The target is a DUF3783 domain-containing protein from Eubacteriales.

Target sequence: MELVLYYHPLPLADPSRLRSILAAHGAELRVVSHPQLCRPLGELAGLSGLSVPPSAREYPRPAEPVMVFCGFSRERLDTVLDAFKACGAPAALKAVLTATNQSWSLSRLADELQAERAEIARSLQGGK

Starting nanobody, numbered sequentially along the chain: EVQLVESGGGLVQPGGSLRLSCAASGFTFSNYEMSWVRQAPGKGLEWVATISDNGGSTDYVDSVKGRFTISRDNAKKSLYLQMNSLRAEDTAVYYCARDSFLRPGGGYRGQGTLVTVSS

All structures and effects on binding described here are computed predictions, not laboratory measurements.

Round 1. Following S57T+R103V, the complex shows greatly impaired predicted binding. In the starting binder, R103 in CDR3 forms a salt bridge with target D78, while S57 in CDR2 only grazes target A99. Valine cannot pair with that charge, which may explain the loss, but the variant has no reliable pose and the two mutations are not separated.

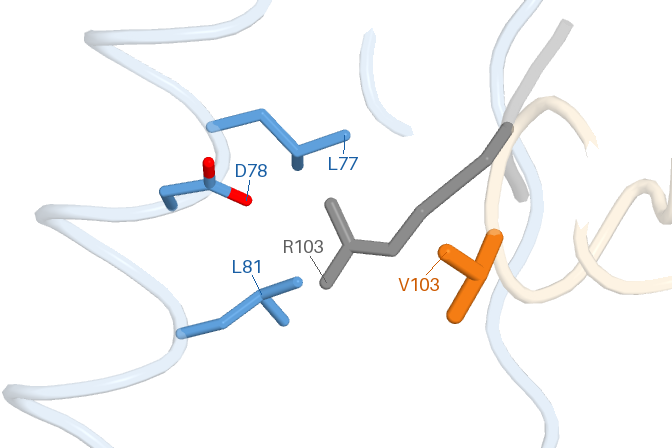
R103V beside target L77, D78 and L81, with the old side chain gray, the new one orange and target residues blue. The close-ups each come from a single predicted structure, whose polar contacts are dashed; the discussion ignores those that don't recur across predictions.

Round 2. Between the running best and the S52G+R98Y variant, the better predicted binder is the running best, by far. Binder S52 in CDR2 lightly touches target A99 and T100, and R98 in CDR3 makes a salt bridge with target E119. Losing that charge pair is a plausible cause, although the variant cannot be placed with confidence.

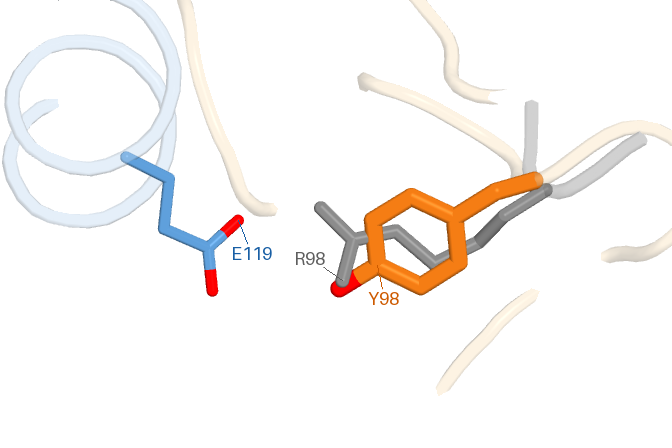
R98Y near target E119, with the variant overlaid on the earlier pose.

Round 3. In mutant L102F, predicted binding is sharply diminished. Binder L102 in CDR3 rests against target K94 and A95. With phenylalanine there, no dependable pose emerges, suggesting that the site cannot accommodate a larger, rigid ring.

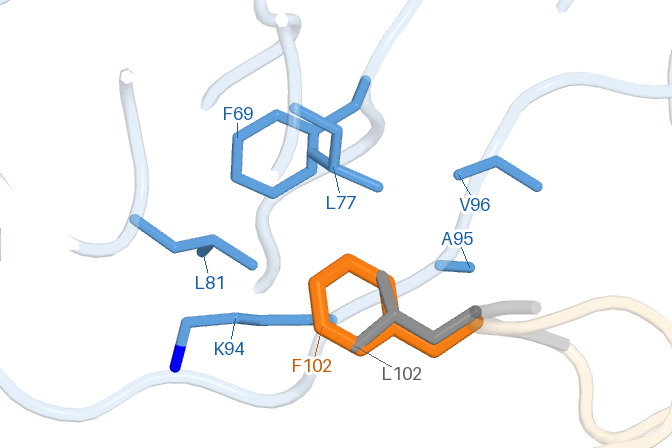
L102F among target F69, L77, L81, K94, A95 and V96.

Round 4. After Y108F, the modelled interface is plausibly more stable. Binder Y108 in CDR3 hydrogen-bonds to the backbone of target E119, whereas phenylalanine lies against target E119, I120 and S123. Removing the hydroxyl seems to let the ring settle onto this helix. The variant becomes the running best.

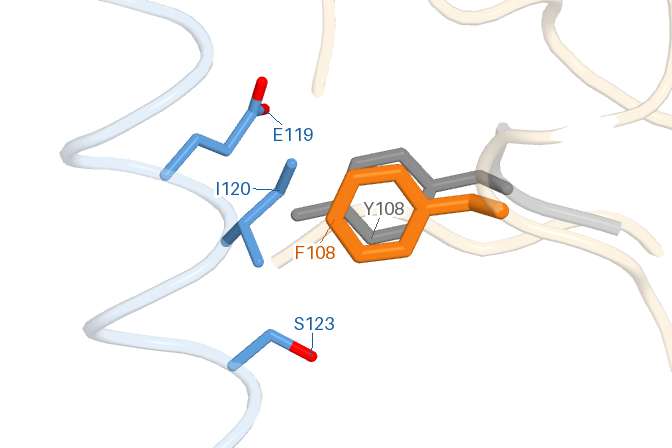
Y108F beside target E119, I120 and S123.

Round 5. What S57T+L102V does to predicted binding is reduce it severely. In the running best, binder L102 packs against target L77, K94 and A95, and S57 just brushes target A99. The shorter valine may fail to span the leucine's site, but the variant's pose is uncertain and S57T could also contribute.

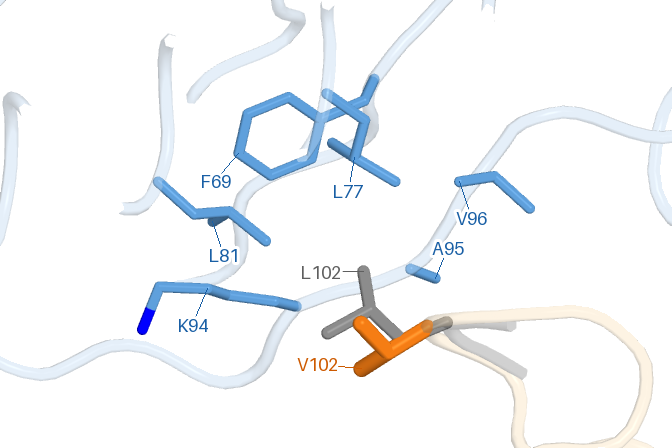
L102V among target F69, L77, L81, K94, A95 and V96.

Round 6. Following Y32R+D53G, the complex shows improved binding in the prediction. In CDR1, binder Y32 scarcely reaches target E119, while arginine forms a salt bridge with target E116 on the same acidic helix. In CDR2, glycine gives up the aspartate's side-chain hydrogen bond and packing with target T100 but keeps the backbone hydrogen bond. Binder N31 also gains packing against target W104 and hydrogen bonds to target R108 and E112. Both mutations make the binder more positive, which may suit the nearby glutamates, though neither can be credited alone. Both are carried forward.

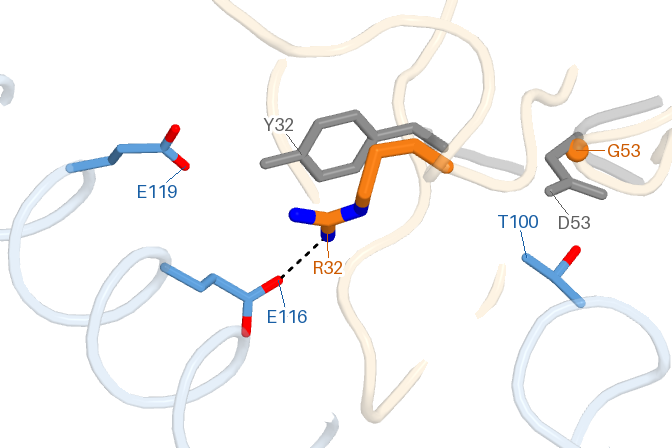
Y32R+D53G with target T100, E116 and E119.

Round 7. Of the running best and the S100T+P104R variant, the better predicted binder is the variant. Binder position 100 in CDR3 only skims target E116 with either side chain. At binder position 104, proline's faint contact with target R74 gives way to a hydrogen bond from the arginine's backbone. Any benefit there may owe more to freeing the backbone from proline than to adding charge. Both mutations join the running best.

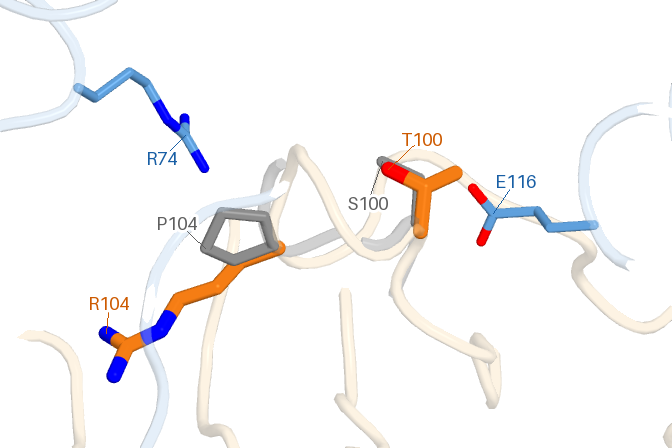
S100T+P104R with target R74 and E116.

Round 8. In mutant G53T+T100H, predicted binding is greatly diminished. Binder G53 bonds through its backbone to target T100, and the binder's own T100 lightly touches target E116. Both mutations add bulk close to the target, so crowding is possible, but there is no trustworthy pose to confirm it.

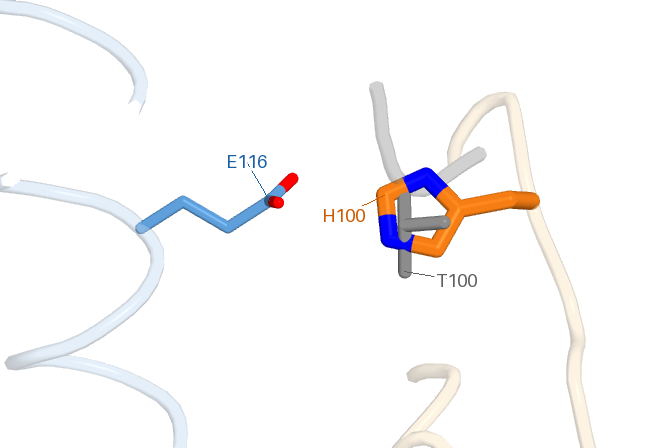
Binder T100H near target E116, with the variant overlaid on the earlier pose.

Round 9. After N31M+R32S, the modelled interface is plausibly much less stable. Binder N31 packs against target W104 and hydrogen-bonds to R108 and E112, while methionine only grazes target T100, W104 and R108. Serine at binder position 32 loses the salt bridge to target E116. Elsewhere, binder F108 loses its packing and E33 one hydrogen bond, although binder T100 and L102 gain packing against target E116 and F69, respectively. Those gains apparently cannot replace the polar contacts of CDR1.

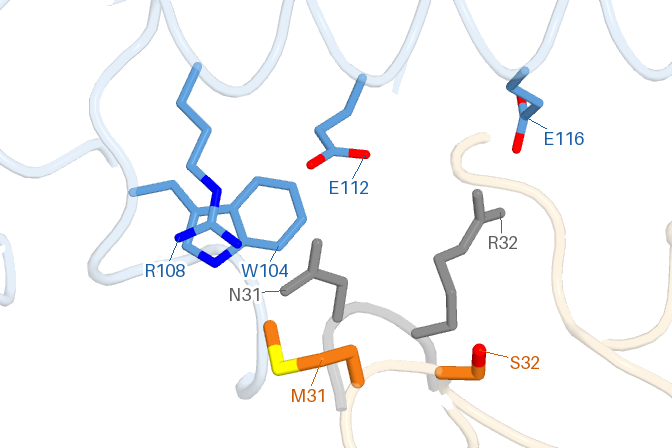
N31M+R32S with target W104, R108, E112 and E116.

Round 10. What S30Q+L102F does to computed binding is reduce it steeply. Binder S30 in CDR1 has no lasting target contact, whereas L102 sits against target L77, K94 and A95. The variant cannot be placed reliably. L102F is the likelier cause, given its effect alone in round 3.

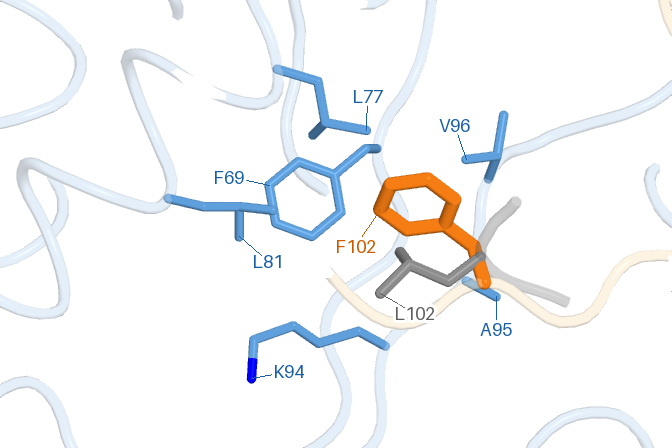
L102F beside target F69, L77, L81, K94, A95 and V96.

Round 11. Following E33D+T100S, the complex shows essentially unchanged predicted binding. Binder E33 in CDR1 packs against and hydrogen-bonds to target T98 and T100, and also bonds to the backbone of target A99 and T100. The shorter aspartate keeps only a hydrogen bond to target T100. Serine at binder position 100 brushes target E116 as threonine does. The contacts do not explain why this thinner network costs so little. The running best stays as it is.

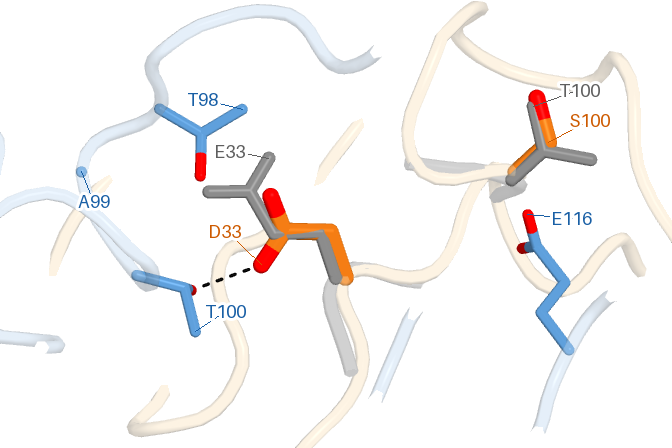
Binder E33D+T100S with target T98, A99, T100 and E116.

Round 12. Between the running best and the L102F variant, the running best is much the better predicted binder. The leucine's packing against target L77, K94 and A95 again gives way to an uncertain pose. The mutations adopted since round 3 do not appear to make room for the ring.

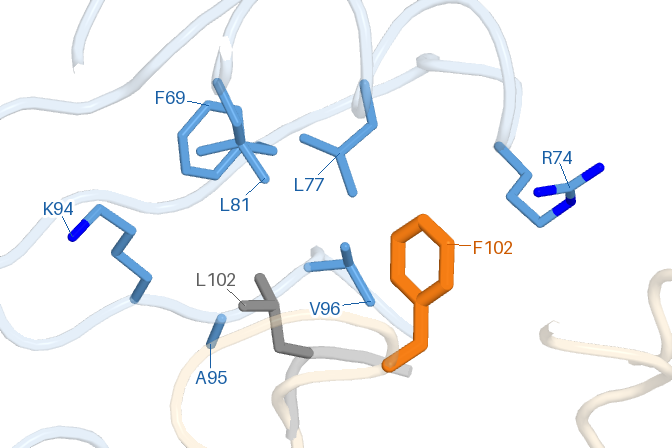
L102F among target F69, R74, L77, L81, K94, A95 and V96.

Round 13. In mutant S57F+R104E, expected binding is heavily diminished. Binder S57 lies at the edge of target A99, and binder R104 bonds through its backbone to target R74. Glutamate might be repelled by target D78, or phenylalanine might crowd the loop around target A99. Without a reliable pose, both remain guesses.

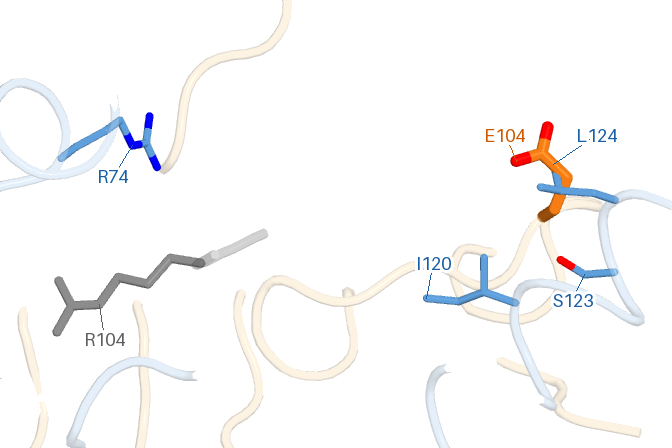
R104E with target R74, I120, S123 and L124, the variant overlaid on the earlier pose.

Round 14. After S30T+R98Y, the computed interface is plausibly far less stable. Binder position 30 makes no steady contact either way. Tyrosine at binder position 98 still reaches target E119, but with a hydrogen bond in place of the salt bridge. Binder L102 also loses its packing against target L77, while binder T100 gains packing against target E116. Together with round 2, this suggests that the arginine's charge matters, though R98Y is never tested alone.

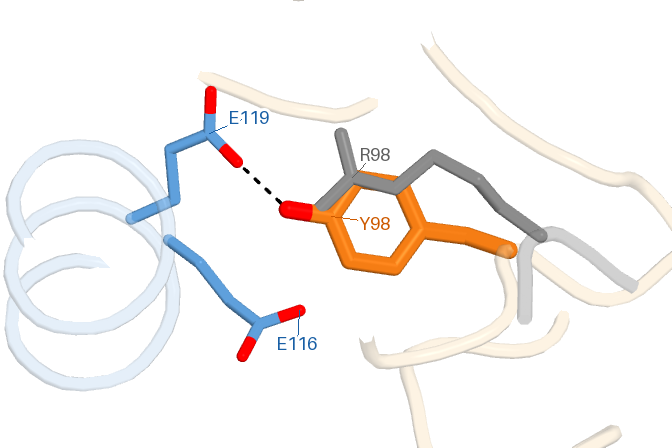
R98Y beside target E116 and E119.

Round 15. What N31E+F101N does to predicted binding is reduce it greatly. Binder F101 in CDR3 nestles among target A95, W104, L109, E112, L113 and E116, its backbone bonding to target V96 and E116. Asparagine keeps those backbone bonds and adds hydrogen bonds to target E112 and E116, but no longer packs against W104, L109 or E112. Glutamate at binder position 31 loses the contacts with target W104, R108 and E112. Binder E33 also sheds hydrogen bonds, while R32 gains a salt bridge to target E112. The new polar contacts seem a poor trade for the ring and the N31 network, whose separate shares are unknown.

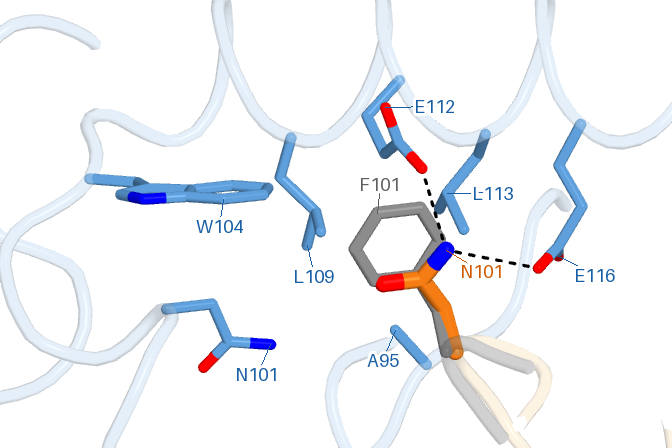
Binder F101N among target A95, N101, W104, L109, E112, L113 and E116.

Round 16. Following binder T100N, the complex shows strongly impaired predicted binding. Threonine only grazes target E116 and asparagine has no steady contact, yet the pose shifts. Binder N31 loses its contacts with target W104 and E112, and E33 its bond to the backbone of target A99. This position may therefore help shape CDR3 more than it grips the target.

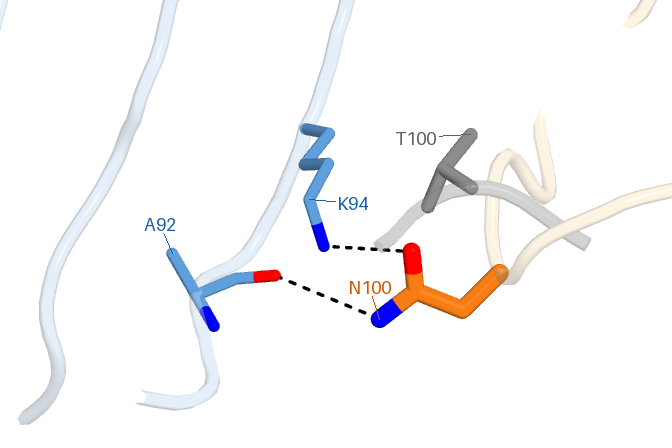
Binder T100N with target A92 and K94, the old binder overlaid on the new pose.

Round 17. Of the running best and the S52N+F108Y variant, the better predicted binder is the running best, by a wide margin. Asparagine at binder position 52 turns a light touch on target A99 into packing. Tyrosine at binder position 108 still rests on target S123 but swaps packing against E119 for a hydrogen bond to its backbone. Binder E33 loses its bonds to the backbone of target A99 and T100 and its packing against the latter, while binder T100 and L102 gain packing against target E116 and F69. Reversing round 4 probably contributes, and the asparagine may also disturb E33.

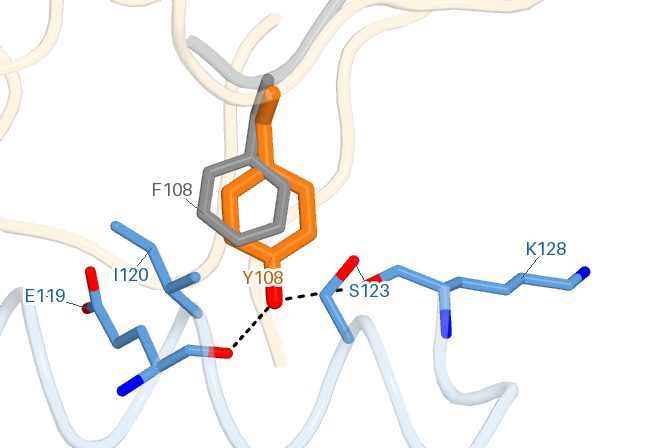
F108Y beside target E119, I120, S123 and K128.

The best design overall comes from round 7 and carries Y32R+D53G+S100T+P104R+Y108F. Its interface is modelled with confidence, and it is predicted to bind far better than the starting nanobody.

Final sequence: EVQLVESGGGLVQPGGSLRLSCAASGFTFSNREMSWVRQAPGKGLEWVATISGNGGSTDYVDSVKGRFTISRDNAKKSLYLQMNSLRAEDTAVYYCARDTFLRRGGGFRGQGTLVTVSS

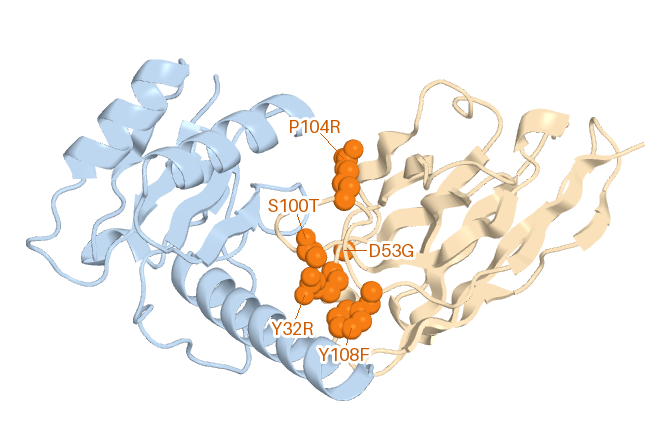
The final complex, with the target pale blue, the binder pale orange and side chains that differ from the start as orange spheres.

The predictions favor a hydrophobic center in CDR3, with an aromatic F101 against target W104, L109 and L113, and leucine at 102 against target L77, K94 and A95. Around it, they favor arginines at binder positions 32, 98 and 103, paired with target E116, E119 and D78. Binder N31 supplies a neutral amide for target R108 and E112, and phenylalanine suits binder position 108 better than tyrosine. Glycine at binder position 53 and arginine at 104 contribute backbone hydrogen bonds, while 33 appears to accept either acidic residue and 100 either serine or threonine.

The clearest binder changes to avoid are phenylalanine at 102 and asparagine at 100. On the weaker evidence of paired mutations, the predictions also disfavor removing the salt-bridging arginines, shortening L102, making F101 polar, or replacing N31, S52 or S57.